# Nanobody substitutions against the lysozyme inhibitor MliC

A phenylalanine in a helix is the landmark of this site, with a leucine beside it and strands and loops around it. The target is MliC, a membrane-bound inhibitor of c-type lysozyme from Bacteroidota, and the binder is a nanobody. All structures and outcomes reported here were computed; none was measured in a laboratory.

Target sequence: MKTKLIFTSACLLLMSAMSYAQSVGGKKDKHGCLTSAGYTFSILKNDCVRLFEEKIKLDEVKPKKSYTSFAAVIFSDDQKKAEVFLPGLKSSLILARTGTKGKYAWKRGNLTLSDQNGYELKRGNALIYKAK

Starting nanobody sequence: QVKLQESGGGLVQPGGSLRLSCASSVPISTFQPMGWYRQAPGKQRELVAGIANDGSTDYADSVKGRFTISRDDAKNTVFLQMNSLTTEDTAVYYCNAFFNRDGDFGRYWGQGTQVTVSS

Co-folded model of the target and the binder:
Amino acid sequence: MKTKLIFTSACLLLMSAMSYAQSVGGKKDKHGCLTSAGYTFSILKNDCVRLFEEKIKLDEVKPKKSYTSFAAVIFSDDQKKAEVFLPGLKSSLILARTGTKGKYAWKRGNLTLSDQNGYELKRGNALIYKAK
Amino acid sequence: QVKLQESGGGLVQPGGSLRLSCASSVPISTFQPMGWYRQAPGKQRELVAGIANDGSTDYADSVKGRFTISRDDAKNTVFLQMNSLTTEDTAVYYCNAFFNRDGDFGRYWGQGTQVTVSS
Repeated sequence: MKTKLIFTSACLLLMSAMSYAQSVGGKKDKHGCLTSAGYTFSILKNDCVRLFEEKIKLDEVKPKKSYTSFAAVIFSDDQKKAEVFLPGLKSSLILARTGTKGKYAWKRGNLTLSDQNGYELKRGNALIYKAK
Repeated sequence: QVKLQESGGGLVQPGGSLRLSCASSVPISTFQPMGWYRQAPGKQRELVAGIANDGSTDYADSVKGRFTISRDDAKNTVFLQMNSLTTEDTAVYYCNAFFNRDGDFGRYWGQGTQVTVSS
């Protein structure tokens, strides 16, 4: 009799936990990050992060909406890689360091991150994001 | 759509106090976090204070112990109590609110309110 009650209670607890998680947790991405709570996966940290908590944020230079978009940047420990989070993309971009000591930049395709006058992100020659 | 409206700025003598308010057109629980930035002439905009949905706060070192941020979710308003003001606190103060909606993320700014500390 106690064994049947234990199994019944265990099933109810599991169902309650699953129901609670769905009603509270919202959507998760393929890495298990709770996107409805603002988490996104960081490749370089190998963990879920919230972008407003990141130290390096760049504001959109010419916003066309009632809000200002921002990009976030996470560096690898050796700074040979920069992980850039852009609005509208489901995953981050990894930019590779180029240049020489004192004149480093991080590039991927036509994106260039530099820090010579504060952090700046360019697409081609166009400045799209800049640290305030 | 979303509007942040600051009030409570003005002219005050050194050692005085002001209370800033930021009213949101939407529930402030939709933002994580909200806060205040300031910009003095010729300087970059800097964080002053932030407040999260759980009530936890963060302050710039220059204002700790003098400024208090608070929120009233029922009124959709965030406050900044500023005490022991000095001339170095003279700036335009901006309300700020962060959001993240499934890969679309940004922040809203208010229009700013001038605080002038002068004898």

The landmark is the target's Phe52. Leu51, Phe70, Phe85, Leu86 and Pro87 add further hydrophobic surface, while Arg50, Lys57, Lys90 and Lys132 bring positive charge. Each mutant was compared with the baseline, the best design so far. The starting nanobody was the first baseline, and the model did not place it on the target with confidence.

## 1. Gly106→Phe

This substitution put a large aromatic side chain in place of a glycine in CDR3, the nanobody's third binding loop. With no reliable placement of the baseline, no contacts could be assigned to Gly106.

The mutant underperformed the baseline in silico, and the baseline was kept. Phe106 was not placed confidently either, so the contacts could not explain the result. The added bulk may have suited the loop poorly.

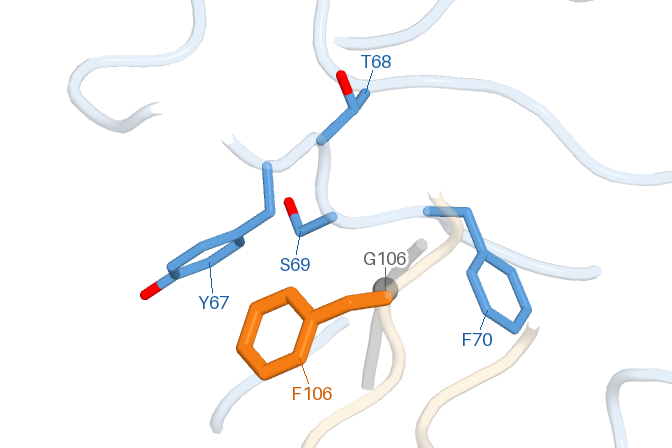
The close-up shows Gly106→Phe, with the old side chain in gray, the new one in orange and target residues including Tyr67 and Phe70 in blue. Only one of the repeated predictions is pictured each time, with dashes for its possible hydrogen bonds; the discussion ignores those that don't recur across predictions.

## 2. Asp104→Gly

Asp104, also in CDR3, was replaced by glycine, which removed both a negative charge and the whole side chain. Its contacts in the baseline were again unresolved.

In silico, this mutant underperformed, and the starting design remained the baseline. Gly104 had no dependable placement. One possible reason is that glycine has no side chain with which to make a polar contact.

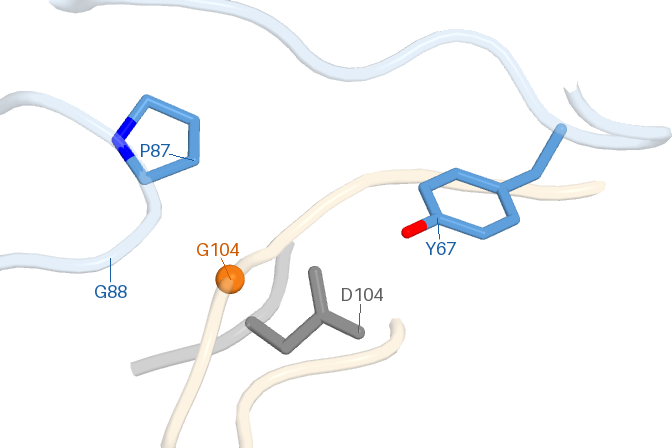
The close-up shows Asp104→Gly with the target's Tyr67, Pro87 and Gly88.

## 3. Ala52→Leu and Asp104→Asn

Two substitutions were made together. Ala52 in CDR2 became the larger, more hydrophobic leucine, and Asp104 in CDR3 became asparagine, which is similar in size but uncharged. Neither old residue had a contact that could be read.

The mutant outperformed the baseline in silico and became the new baseline. The nanobody's Leu52 now packed against the target's Phe52, and the Asn104 side chain hydrogen-bonded to the backbone of Gly88. Both contacts suit their surroundings, but the pair does not show which substitution mattered more.

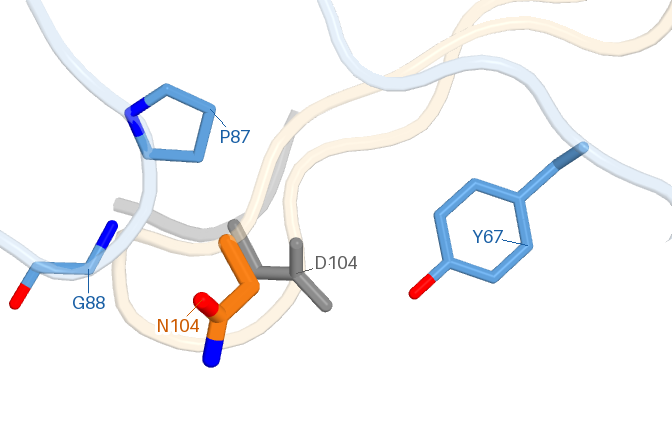
The close-up shows Asp104→Asn with the target's Tyr67, Pro87 and Gly88.

## 4. Pro33→Ala and Phe105→Tyr

Pro33 in CDR1 packed against the target's Phe52 and was shortened to alanine. Phe105 in CDR3 sat among Leu51, Phe70, Phe85, Leu86 and Pro87 of the target, and tyrosine added a hydroxyl there.

The mutant performed on a par with the baseline in silico, and the baseline was left unchanged. Ala33 still met Phe52. Tyr105 kept its hydrophobic neighbors except Phe85, while its side chain gained hydrogen bonds to the backbones of Phe70 and Phe85. Elsewhere, Gln32 reached Ala37 and Arg107 packed on Phe70. The polar gains may have roughly balanced the lost packing.

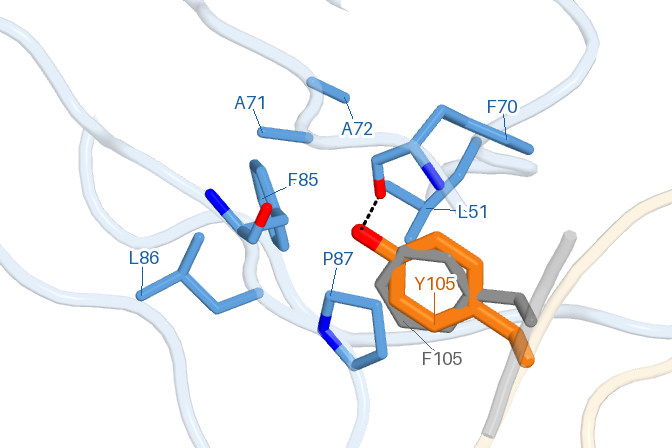
The close-up shows Phe105→Tyr with target residues including Leu51, Phe70, Phe85, Leu86 and Pro87.

## 5. Pro33→Arg

Here Pro33, the CDR1 residue resting against the target's Phe52, was replaced alone by arginine, which is long and positively charged.

This mutant outperformed the baseline in silico and took its place. Arg33 kept the contact with Phe52. Nearby, Gln32 packed on Ala37 and Gly38, and the Asn53 side chain hydrogen-bonded to the backbone of Ser36. Two close pairings of like charge also disappeared: Arg45 with the target's Lys132, and Arg107 with its Lys57. A long, cationic side chain can pair well with an aromatic ring, which may have helped.

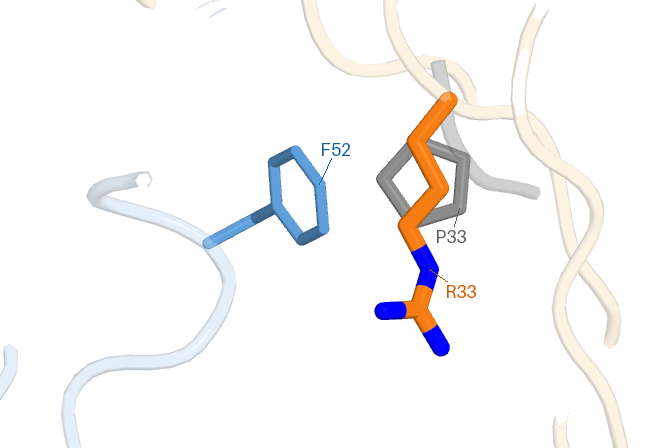
The close-up shows Pro33→Arg with the target's Phe52.

## 6. Asn100→Thr and Phe105→Leu

Both substitutions were in CDR3. Asn100, which made only slight contact with the target's Gly38, became threonine. Phe105, still surrounded by Leu51, Phe70, Phe85, Leu86 and Pro87, became leucine.

The double mutant underperformed in silico, so the baseline stood. Thr100 touched Gly38 as lightly as before. Leu105 packed only on Leu51 and Phe70, though a backbone-to-backbone hydrogen bond to Phe70 appeared. Gln32 moved from Ala37 and Gly38 to Phe52, the Asn53 hydrogen bond was lost, and Arg45 lay against the like-charged Lys132. Leucine is smaller than phenylalanine and lacks its ring, which probably left the hydrophobic patch less well covered.

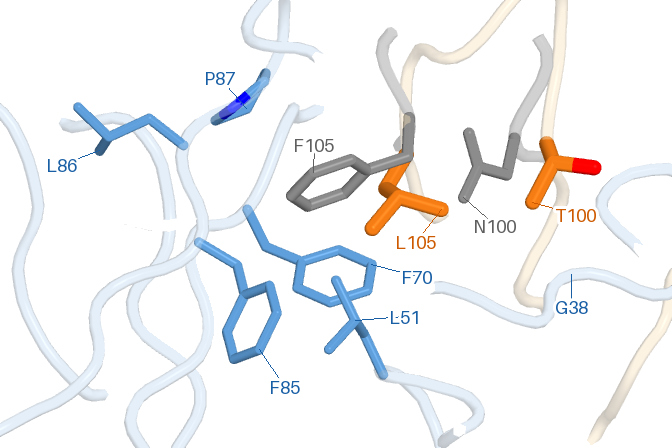
The close-up shows Asn100→Thr and Phe105→Leu with target residues including Gly38, Leu51, Phe70, Phe85 and Pro87.

## 7. Tyr108→Thr

Tyr108, near the end of CDR3, packed on Ser66 and Tyr67 of the target. Threonine kept a hydroxyl but removed the ring.

The result was a mutant that underperformed the baseline in silico, and the substitution was not carried forward. Thr108 packed on Tyr67 alone. The backbone of Val2 gained a hydrogen bond to Ser66, but the salt bridge between Asp102 and the target's Lys90 was lost, and Arg107 came close to Lys57. The loss of aromatic surface beside Tyr67 is a likely contributor.

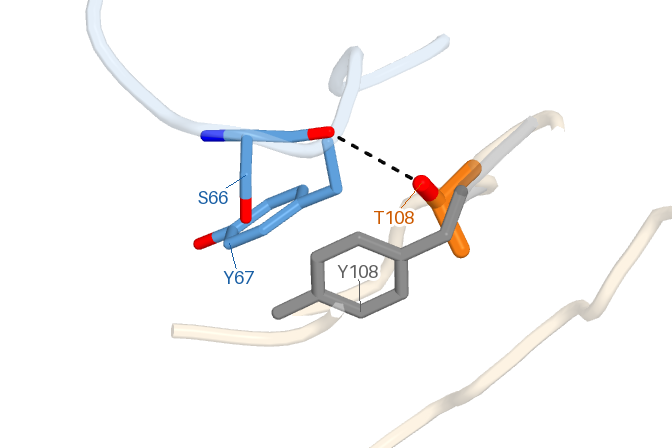
The close-up shows Tyr108→Thr with the target's Ser66 and Tyr67.

## 8. Tyr108→Asp

The same tyrosine, packed on Ser66 and Tyr67, was next replaced by aspartate, a small side chain with a negative charge.

Once more the mutant underperformed in silico and the baseline was retained. Asp108 kept only the packing on Tyr67, and the salt bridge from Asp102 to Lys90 was again absent. A short, charged group offers little to an aromatic neighbor, which fits the outcome.

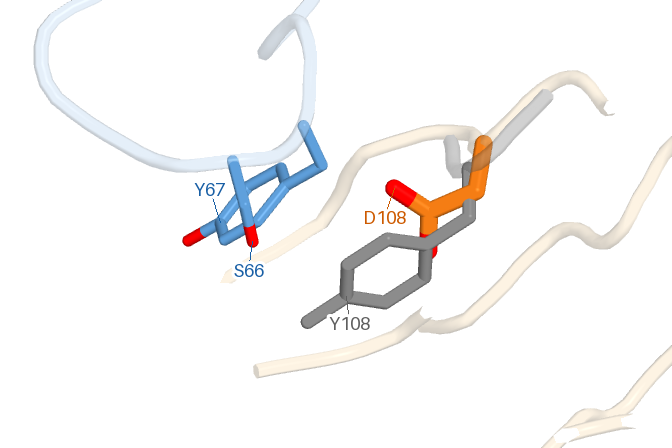
The close-up shows Tyr108→Asp with the target's Ser66 and Tyr67.

## 9. Arg33→Met and Tyr108→Ala

This mutant combined two substitutions. Arg33, packed on the target's Phe52, became the uncharged methionine, and Tyr108, packed on Ser66 and Tyr67, became alanine.

It underperformed the baseline in silico and was set aside. Met33 still packed on Phe52, whereas Ala108 had only a slight contact with Tyr67. The Val2 backbone hydrogen-bonded to Ser66 and Phe98 packed on Lys57, but Gln32 lost Gly38, Asn53 lost Ser36 and Asp102 lost Lys90. Alanine's small size probably weakened the contact at Tyr67, although the share owed to each substitution is unknown.

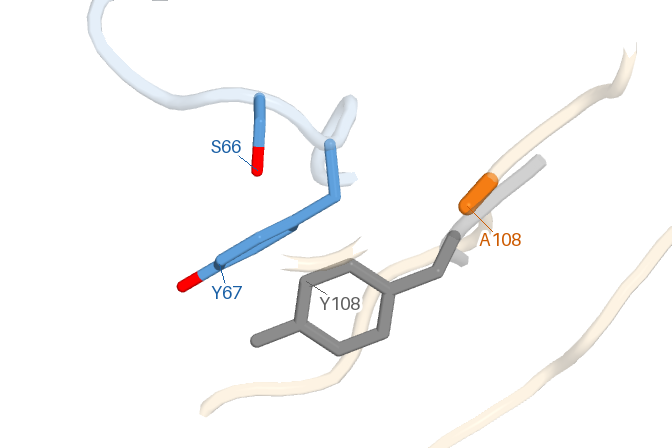
The close-up shows Tyr108→Ala with the target's Ser66 and Tyr67.

## 10. Leu52→Phe

The nanobody's Leu52, in CDR2, packed on the target's Phe52. Phenylalanine offered a larger, aromatic surface at the same place.

The mutant underperformed in silico, leaving the baseline as it was. The new side chain still packed on the target's Phe52 and also reached Arg50. The contacts therefore do not explain the poorer result.

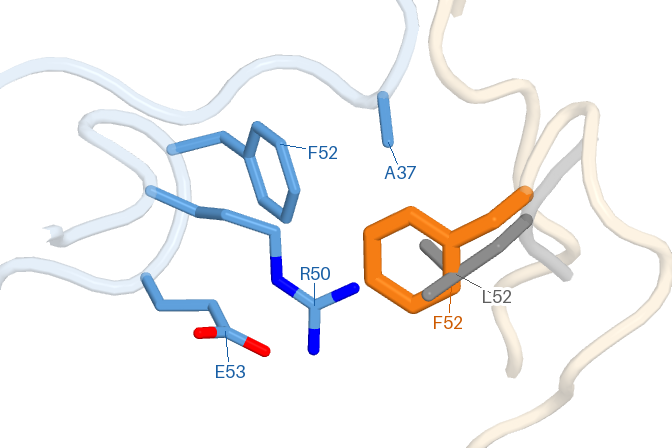
The close-up shows Leu52→Phe with target residues including Ala37, Arg50 and Phe52.

## 11. Arg33→Val

Arg33, in contact with the target's Phe52, was replaced by valine, which is short, branched and uncharged.

In silico, the valine mutant underperformed the baseline, which was kept. Val33 had no confident placement, so its contacts could not be compared. The loss of arginine's length and charge is a plausible reason.

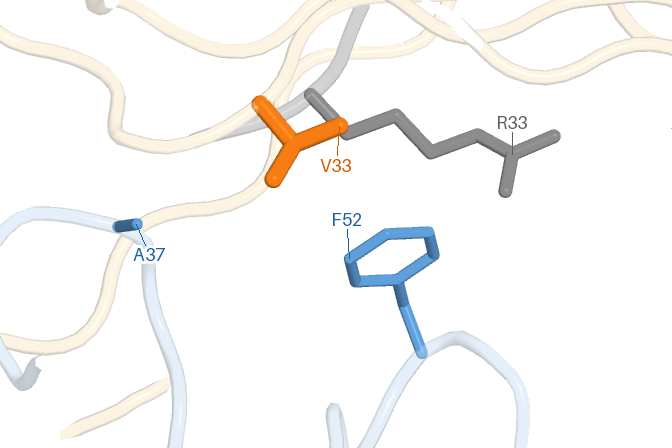
The close-up shows Arg33→Val with the target's Ala37 and Phe52.

## 12. Leu52→Phe and Tyr108→Glu

Leu52, packed on the target's Phe52, became phenylalanine, while Tyr108, packed on Ser66 and Tyr67, became glutamate.

This mutant underperformed by a wide margin in silico, and the baseline was unchanged. Neither new side chain was placed with confidence. Exchanging an aromatic residue for a charged one beside Tyr67 may have contributed, but the two effects cannot be separated here.

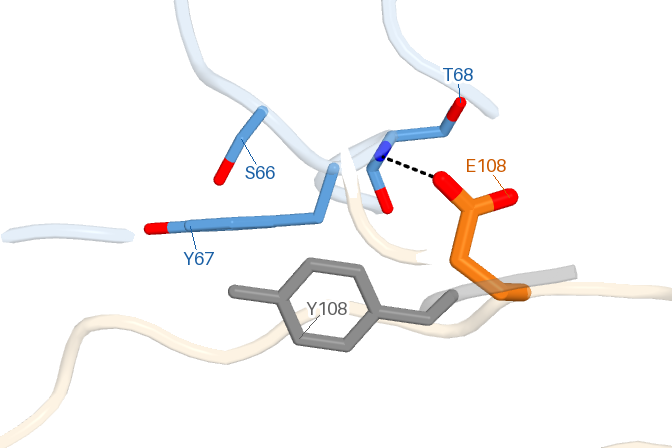
The close-up shows Tyr108→Glu with the target's Ser66, Tyr67 and Thr68.

## 13. Gly103→Asp and Arg107→Tyr

Two CDR3 residues were substituted. Gly103 shared a backbone-to-backbone hydrogen bond with the target's Gly88. Arg107 formed a salt bridge with Asp59, packed on Phe70 and shared a backbone-to-backbone hydrogen bond with Thr68.

The mutant outperformed the baseline in silico and replaced it. Asp103 kept the bond to Gly88, packed on Leu89 and Lys90, and formed a salt bridge with Lys90 as Asp102 lost its own. Tyr107 gave up Asp59 but kept Thr68 and packed on both Phe52 and Phe70. Asn104 also hydrogen-bonded to Tyr67. An acid near a lysine and an aromatic ring among phenylalanines are both sensible matches, though their contributions were not separated.

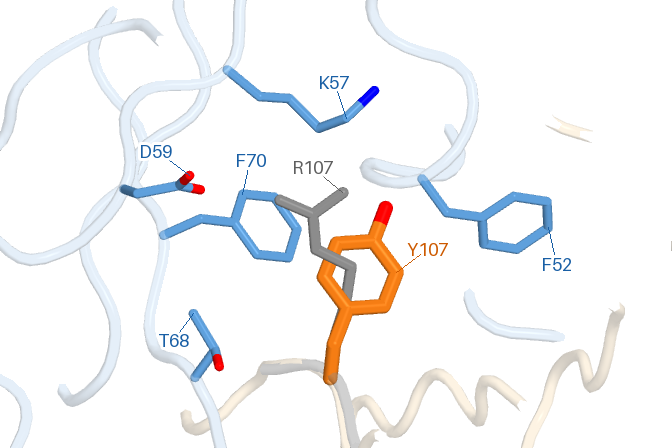
The close-up shows Arg107→Tyr with target residues including Phe52, Asp59, Thr68 and Phe70.

## 14. Asn100→Gln

In the baseline, the side chain of Asn100 in CDR3 hydrogen-bonded to the backbone of the target's Gly38. Glutamine carries the same amide group on a longer side chain.

This mutant outperformed the baseline in silico and became the new one. Gln100 packed on Gly38, and its side chain hydrogen-bonded to the backbone of Tyr39 instead. The extra length probably allowed both contacts.

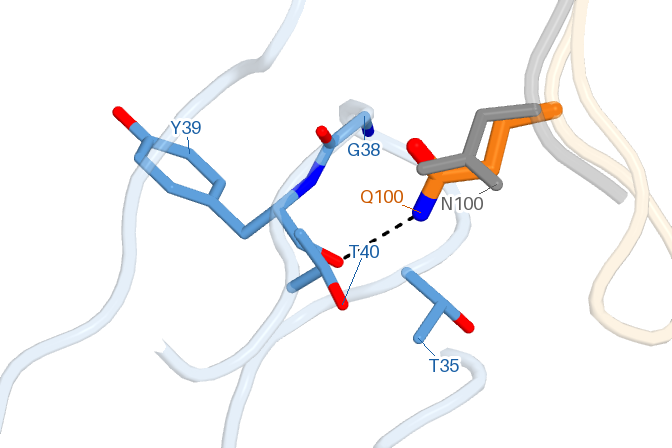
The close-up shows Asn100→Gln with the target's Thr35, Gly38, Tyr39 and Thr40.

## 15. Asp58→Lys and Asp103→Gly

Asp58 in CDR2 had no steady contact with the target, and lysine reversed its charge. Asp103 packed on Gly88, Leu89 and Lys90, formed a salt bridge with Lys90 and shared a backbone-to-backbone hydrogen bond with Gly88; it was returned to glycine.

The mutant matched the baseline in silico, and the baseline was retained. Lys58 also lacked a steady contact. Gly103 kept only the bond to Gly88, while Trp109 gained a hydrogen bond to Thr68. The contacts do not settle why losing the salt bridge carried no clear net cost.

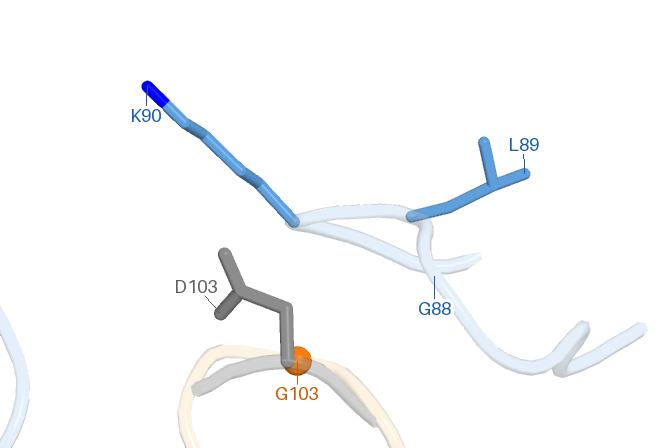
The close-up shows Asp103→Gly with the target's Gly88, Leu89 and Lys90.

## The best design

The best design was the Asn100→Gln mutant. It differed from the starting nanobody by Pro33→Arg, Ala52→Leu, Asn100→Gln, Gly103→Asp, Asp104→Asn and Arg107→Tyr. It outperformed the start by a wide margin in silico, and its modelled interface was confident.

Final nanobody sequence: QVKLQESGGGLVQPGGSLRLSCASSVPISTFQRMGWYRQAPGKQRELVAGILNDGSTDYADSVKGRFTISRDDAKNTVFLQMNSLTTEDTAVYYCNAFFQRDDNFGYYWGQGTQVTVSS

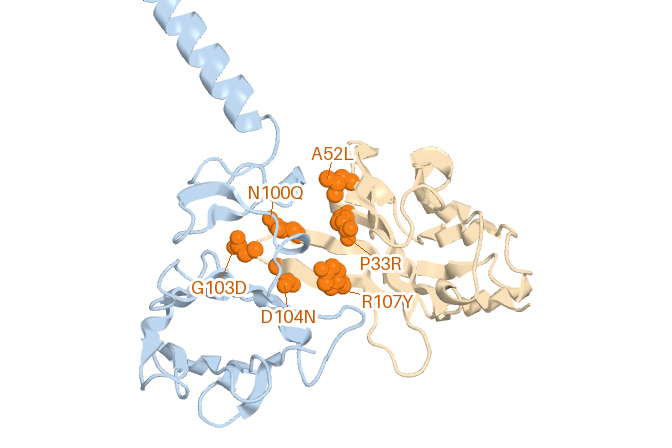
The whole final complex is shown with the target in pale blue, the nanobody in pale orange and the side chains that differ from the start as orange spheres.

## What this target wants from a binder

The predictions favor a hydrophobic core supported by polar contacts at its edges. Position 105 lies at the center of that core. Phenylalanine covers Leu51, Phe70, Phe85, Leu86 and Pro87; tyrosine appeared tolerable, and leucine looked poorer, although both were tested alongside other substitutions.

Around the target's Phe52, arginine is favored at position 33 over proline and valine. At position 52, leucine is favored over phenylalanine, so a larger ring is not automatically better. Tyrosine at 107 adds contact with Phe52 and Phe70, but its benefit was seen only together with Asp103.

Position 108 favors tyrosine beside Ser66 and Tyr67. Every replacement tried there, whether small or charged, accompanied a poorer prediction, though two of the four were paired with another substitution.

At the polar edge, glutamine at 100 is favored for reaching Gly38 and Tyr39. Asparagine at 104 can bond with the Gly88 backbone or with Tyr67, while glycine there fared worse in the starting design. An acid at 103 can pair with Lys90, but its value remains uncertain, because glycine did about as well when combined with Lys58.

What the predictions advise against is trimming the aromatic residues at 105 and 108, placing a negative charge at 108, and bringing the binder's positive side chains close to Lys57 or Lys132 without a compensating contact.